Interviewer: The target is the XisI protein from Bacteroidota.

Target sequence: MDRKIKKYQKILTDFLVAESISKDLGTIELQVITDFKNNHFQLVETGWFEKRFIYQVVFHFDIKPNGRVWILVNNTDTLVAEELIKKGIPATDIVLGFHPAHARQYTGFAVA

Starting binder sequence: PSDKNIEKLKKLLEEFKKDLEKAREEAKKKLKEKYGEEGDEKKIKYGVQLALRDVRKEYEKKYNDVVDNMSDEEFEKVIPEILEFQSMLYGGQQ

Predicted starting complex, target first:
């Protein structure tokens, strides 16, 4: 379990770091915010687009004690669950946290 | 309790799909006109994404109002529509 959790911590962190670099606009910075103790992983946009102030959580992932990765926030057009599968987190270890628990059995991902 | 909330949700889902596509097309056109000469593809992509986030925020409020007024029985009858709506709001669907 601990080795799986450390693997997923690295996958999530590397994904967020790559996103923070590839989507940097200068006037909008993307900040990777991690809590390895409590297993929360965020990407946050801060800055300005034209006259508009931007402050937005772009991604939020959580690794639960059972080793499964919860997707809690995705404010992009990226199919982030599919991206995480490509990087080595199987669908059976991904939970779509924005669906009600009893409906998750119909998604092809983990229920909890 | 009629099927009124069920029909509201289904109608709202179709409106959401339409408004997302409309907003994507309109934002893309405007931003390409403004920034396309400079080749600023990242800025255009971000501006489109921002326009879609605005539509998602609008529809999240409408979605919550409809769902908050649903009975558990009504909610269970529209699970496929609920899943689709939530995927479009929170899951990165296009």

Designer: All structures and changes in binding discussed here are computed predictions, with no measurement to confirm them.

Interviewer: What happens with Q86M and G92L in the binder?

Designer: Q86, in helix 3, rests against target F98 and H99 and hydrogen-bonds to the histidine, while G92, in the tail, skims the target's 74–79 stretch. The pair is predicted to destabilize the complex, so the starting binder remains the incumbent. Both new side chains make only glancing contact. The lost hydrogen bond or a less flexible tail could be responsible.

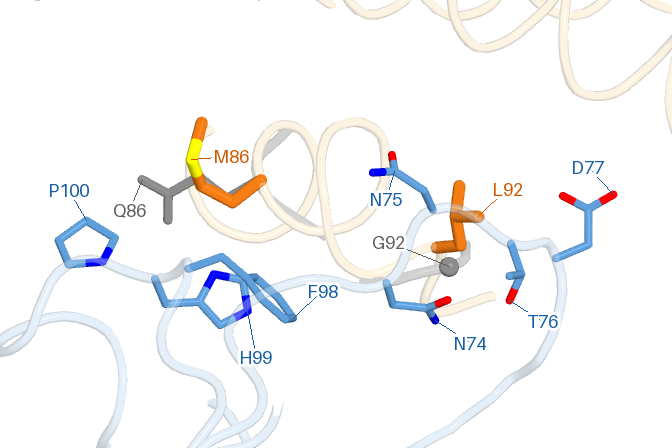
Q86M and G92L near target D77, F98 and H99, with old side chains gray, new ones orange and target residues blue. These views use one predicted model apiece and draw its polar contacts as dashes; a bond that most other predictions lack is treated as absent in the text.

Interviewer: What about Q86S, together with L31A?

Designer: L31, in helix 1, only grazes target F49 and E50, and Q86 has its bond to target H99. Predicted affinity is essentially unchanged, and the incumbent stays. A31 makes no lasting contact and S86 gives up the hydrogen bond, which suggests that bond is dispensable.

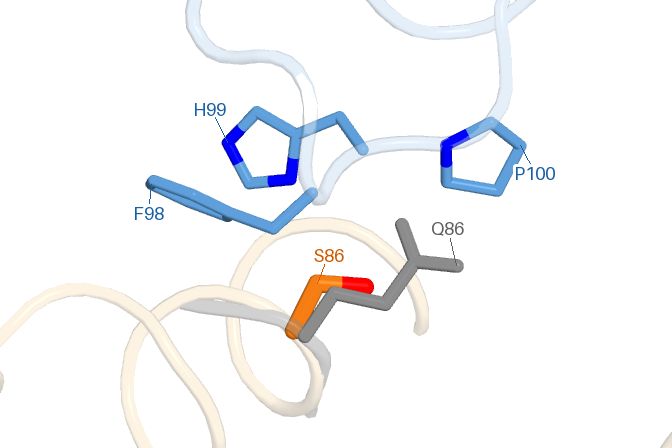
Q86S beside target F98, H99 and P100.

Interviewer: How does a design with Y35L, Q49K and L83E fare?

Designer: Y35 in helix 1 hydrogen-bonds to target E50, Q49 in helix 2 brushes target N75 to D77, and L83 in helix 3 lies against target H99 and A103. The calculation strongly disfavors this design. K49 gains a salt bridge to target E45, but L35 lets go of target E50. E83 keeps the leucine's neighbors, and partly burying its charge may add to the cost.

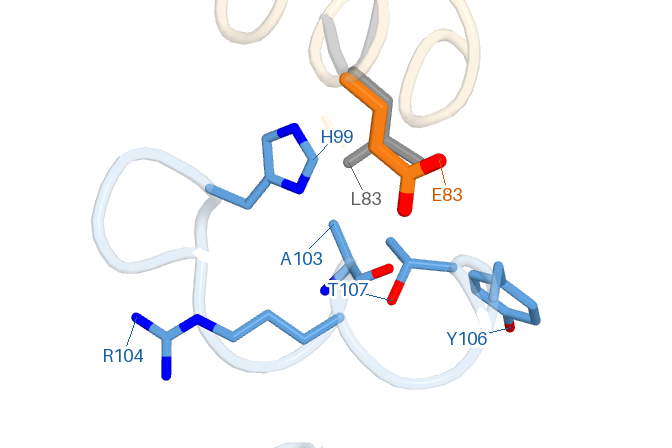
L83E among target H99, A103, Y106 and T107.

Interviewer: And Y46R with Q94K?

Designer: Y46, in helix 2, nestles among target L25, I28, E45 and F49 and hydrogen-bonds to E45. The terminal Q94 hardly reaches target D77. These substitutions are expected to reduce affinity sharply. R46 forms a salt bridge with target E45 but loses the ring's packing, and K94 merely grazes target L79. A charge pair probably cannot replace that nonpolar contact.

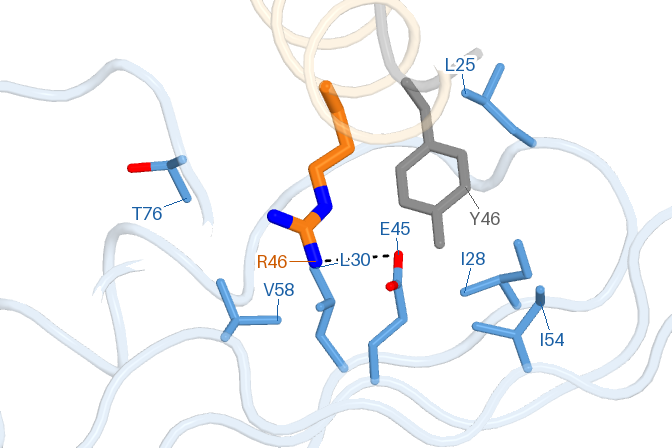
Y46R with target L25, I28, E45 and I54.

Interviewer: What do Q49L and Q86T do?

Designer: Q49 sits loosely by target N75 to D77, and Q86 contacts target F98 and H99. The pair is predicted to stabilize the complex, and both carry forward in a new incumbent. L49 settles against target T76, T86 keeps the hydrogen bond to target H99 with a shorter side chain, and binder I82 meets target P100. The leucine's added packing may help, though neither substitution is tested alone.

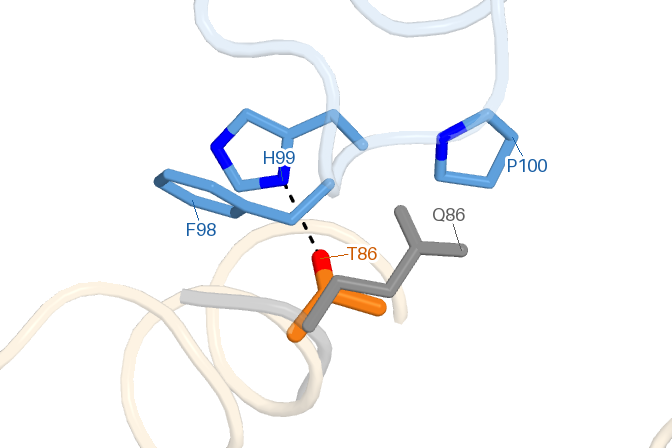
Q86T next to target F98, H99 and P100.

Interviewer: What about D3E, K32E and E33K?

Designer: All three lie in helix 1, without lasting target contact. The calculation is indifferent, so they are not kept. The replacements also stay clear of the target, which likely explains why even reversed charges matter little.

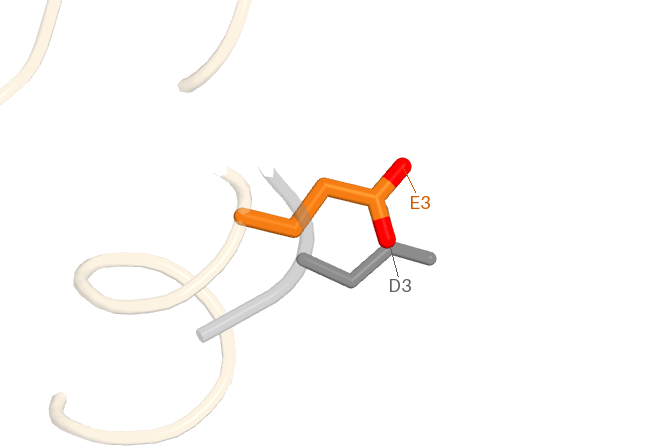
D3E, with no target residue near enough to be drawn.

Interviewer: Suppose helix 2 takes K43V, Y46P and R56K.

Designer: K43 leans on target F49, Y46 fills the patch around target L25 and E45, and R56 pairs with target D77. This design is disfavored by the calculation. V43 and P46 pack only against target L25, and K56 loses the salt bridge. Proline also tends to distort helices, so several causes are plausible.

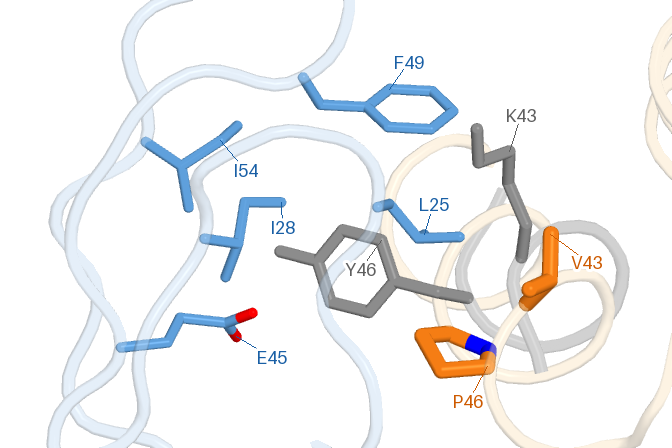
Y46P and K43V near target L25, I28, E45 and F49.

Interviewer: How about S87D, Q93K and Q94V?

Designer: Each original makes only light contact: S87 in helix 3 with target F98 and H99, and Q93 and Q94 in the tail with target L79 and D77, respectively. Together the substitutions are expected to enhance affinity, and all three join the incumbent. D87 packs against target H99 and hydrogen-bonds to it, V94 rests on target D77, and K93 stays peripheral. Firming up two loose contacts probably accounts for the gain.

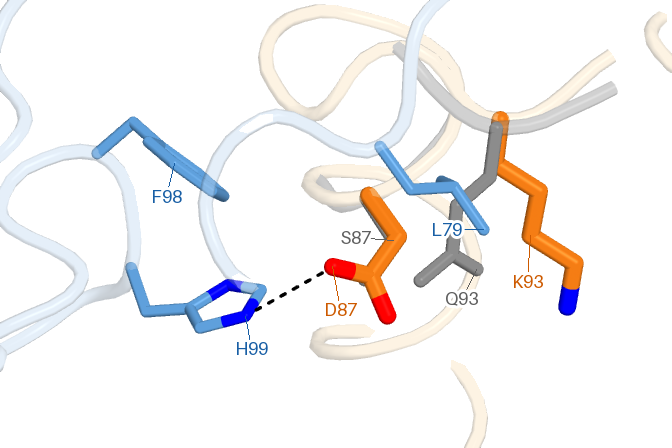
S87D and Q93K with target L79, F98 and H99.

Interviewer: What follows from Y46E and L83F?

Designer: Y46 has its packing and its bond to target E45, while L83 touches target H99, A103 and T107. The prediction is a greatly destabilized complex. F83 keeps the same neighbors, but E46 puts a negative charge beside target E45, and binder D87 loses its hydrogen bond. Repulsion where tyrosine offered a bonding partner is a likely contributor.

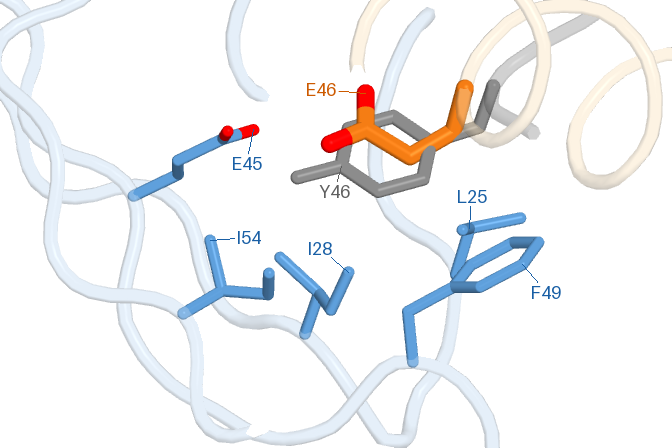
Y46E among target L25, I28, E45 and F49.

Interviewer: And the adjacent substitutions Y46N and G47Q?

Designer: Y46 spans target L25, I28, E45 and F49, whereas G47 just skims F49. The calculation disfavors these by a wide margin. Q47 gains packing against target F49, but N46 leaves the patch and only brushes target K23. Asparagine seems too small and polar to stand in for the ring.

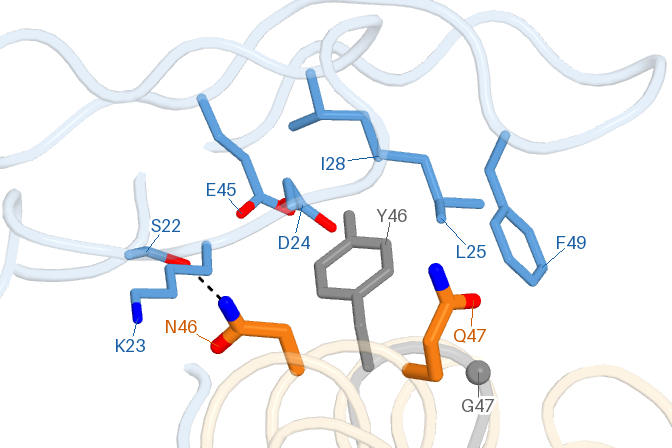
Y46N and G47Q near target K23, L25, E45 and F49.

Interviewer: What if two glycines change, with G47L and G92R?

Designer: G47 lies close to target F49, and G92 runs lightly along target residues 74–79. Affinity is expected to fall steeply. L47 contacts target F49, R92 scarcely reaches target L79, and binder V94 comes off target D77. The contacts don't explain so large an effect, though either site may need glycine's small size or flexibility.

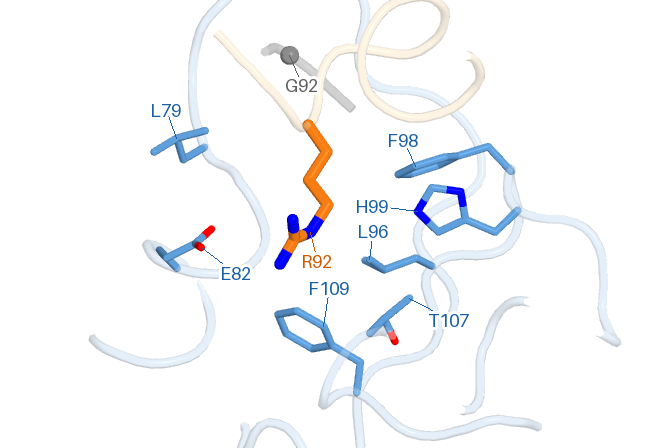
G92R with target L79, E82 and F98.

Interviewer: How do L52D and F75A compare with the incumbent?

Designer: L52, in helix 2, grazes target D77, and F75, in helix 3, covers target P100. Predicted stability is about level, so neither is adopted. D52 approaches the like-charged target D77, A75 gives up the proline contact, and binder E76 releases target H102. Those contacts may be minor, or new ones from binder L49 and R56 to target D77 and T76 may compensate.

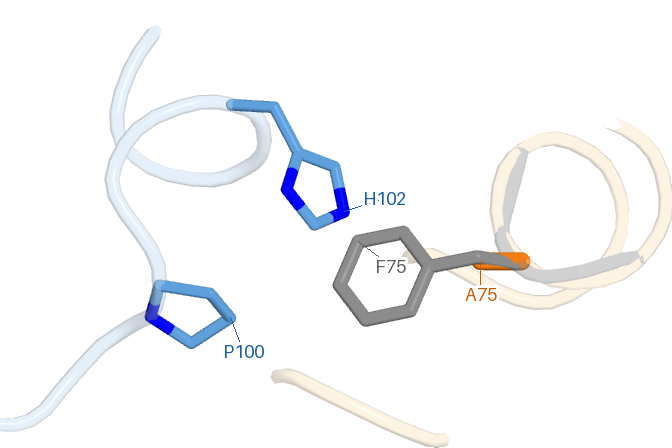
F75A beside target P100 and H102.

Interviewer: What about E76Y, D87T and Y90I in helix 3?

Designer: E76 and D87 hydrogen-bond to target H102 and H99, respectively, and Y90 lies against target F98. This set is predicted to destabilize the complex severely. Y76 and I90 retain their partners, but T87 loses its hold on target H99, and binder V94 slips from target D77. The lost bond may matter, as may trading an aromatic ring for a branched side chain beside target F98.

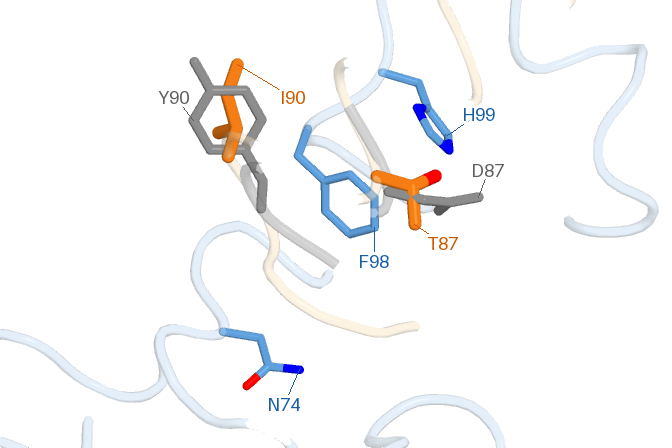
Y90I and D87T near target N74, F98 and H99.

Interviewer: Where do Y35M, D54L and Y63M lead?

Designer: Y35 bonds to target E50. In helix 2, D54 forms a salt bridge with target R52, and Y63 brushes target P100. The combination is expected to reduce affinity. M35 and L54 keep only faint contact, and M63 has none. Removing the partners of two charged target residues is the likely cost.

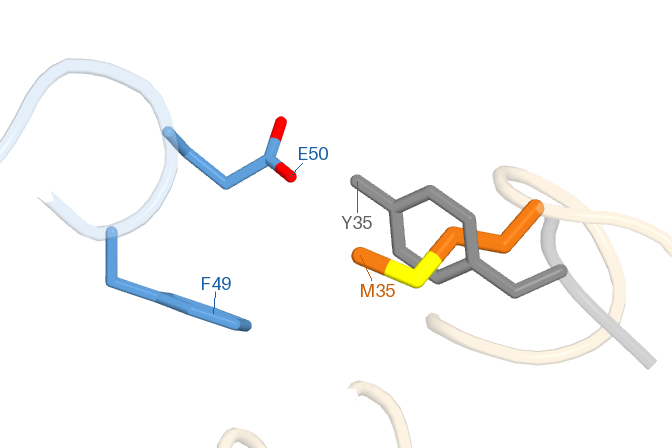
Y35M beside target F49 and E50.

Interviewer: And F75Y with E76L?

Designer: F75 sits on target P100, and E76 bonds to target H102. The calculation shows no real preference, leaving the incumbent in place. Y75 preserves the proline contact while L76 disengages, again suggesting that the bond to target H102 adds little.

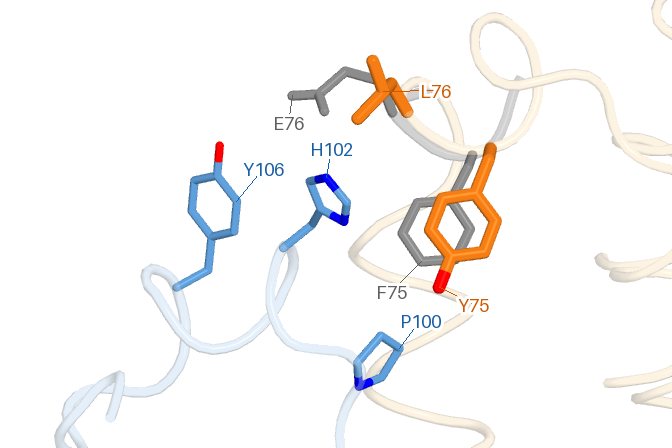
E76L and F75Y with target P100, H102 and Y106.

Interviewer: What happens with R53I, E76R and L83T?

Designer: R53, in helix 2, forms a salt bridge with target E45 and a hydrogen bond to the backbone of target N75. E76 meets target H102, and L83 meets target H99, A103 and T107. The calculation disfavors the design. I53 keeps only packing against target N75, R76 loses contact, and T83 hardly reaches its neighbors. Since position 76 tolerates losing its contact in other designs, the losses at 53 and 83 look more important.

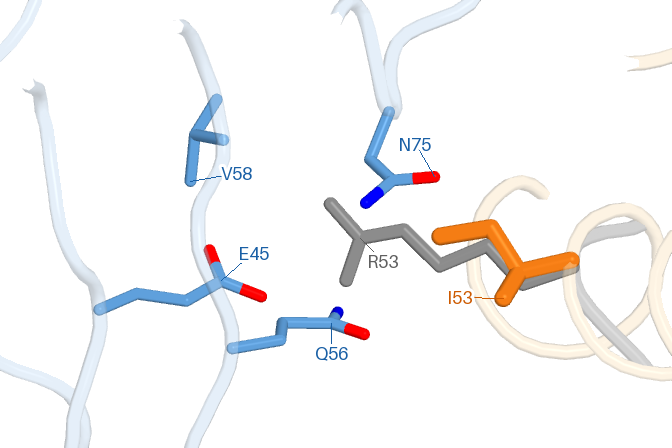
R53I among target E45, Q56, V58 and N75.

Interviewer: How does the binder respond to L49E and G92A?

Designer: L49 rests on target T76, with G92 skirting the same loop. These are predicted to destabilize the complex. A92 gains contact with target D77, but E49 brings a negative charge near that aspartate, and binder R53 and V94 lose packing. Repulsion, a shifted tail or both could explain it.

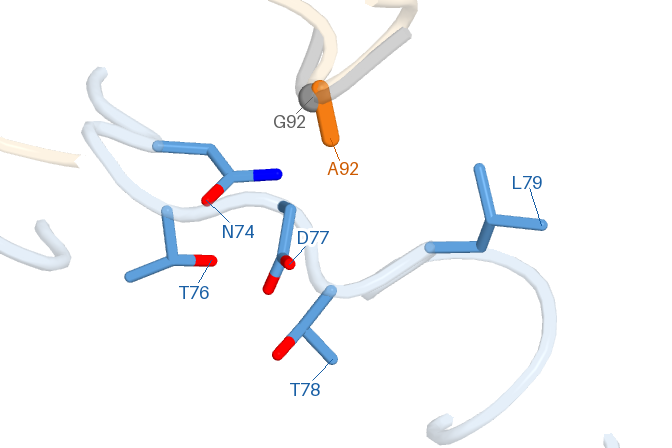
G92A alongside target N74, T76, D77 and L79.

Interviewer: What about L52F and Y90W?

Designer: L52 lightly contacts target D77, and Y90 leans on target F98. Expected affinity hardly moves, so the incumbent stays. F52 now packs against target D77, and W90 maintains the contact with target F98. A larger aromatic seems acceptable at 90, while the added packing brings no evident gain.

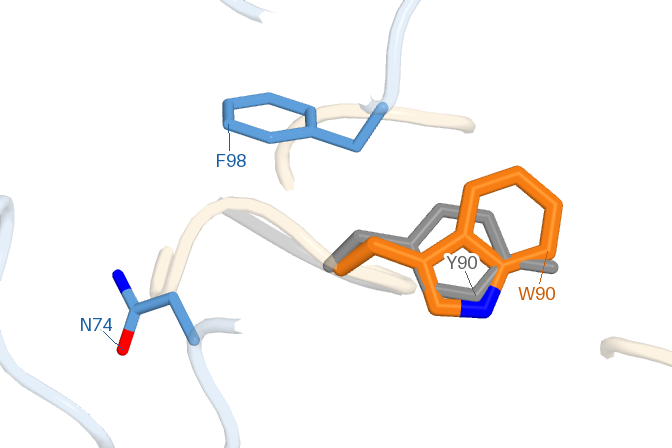
Y90W next to target N74 and F98.

Interviewer: Which design comes out best overall?

Designer: The one carrying Q49L, Q86T, S87D, Q93K and Q94V. The calculation favors it over the start, and its interface is modelled with confidence.

Final binder sequence: PSDKNIEKLKKLLEEFKKDLEKAREEAKKKLKEKYGEEGDEKKIKYGVLLALRDVRKEYEKKYNDVVDNMSDEEFEKVIPEILEFTDMLYGGKV

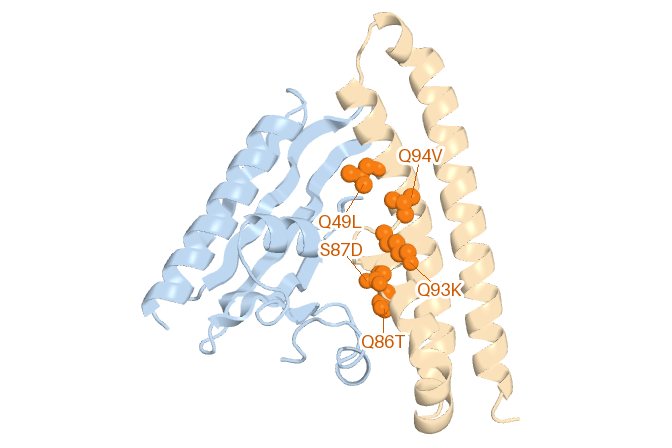
The whole final complex, with the target pale blue, the binder pale orange and side chains that differ from the start as orange spheres.

Interviewer: So what does this target want from a binder?

Designer: Substitutions come in groups here, so each position's role is an inference. On helix 2, the predictions favor tyrosine at 46, covering target L25, I28 and F49 while bonding to E45. Every design that replaces it is disfavored. They also favor leucine at 49 against target T76, and complementary partners for the target's charges: binder R53 for E45, binder D54 for R52 and, from helix 1, binder Y35 for E50.

On helix 3, they favor surrounding target F98 and H99 with leucine at 83, short hydrogen-bonding side chains such as T86 and D87, and an aromatic at 90. In the tail, valine at 94 adds packing against target D77. Binder positions 75 and 76 appear tolerant, as do 3, 32 and 33.

The predictions argue against acidic side chains at 46 or 49, near target E45 and D77, against polar replacements at 83, and against replacing the glycines at 47 and 92.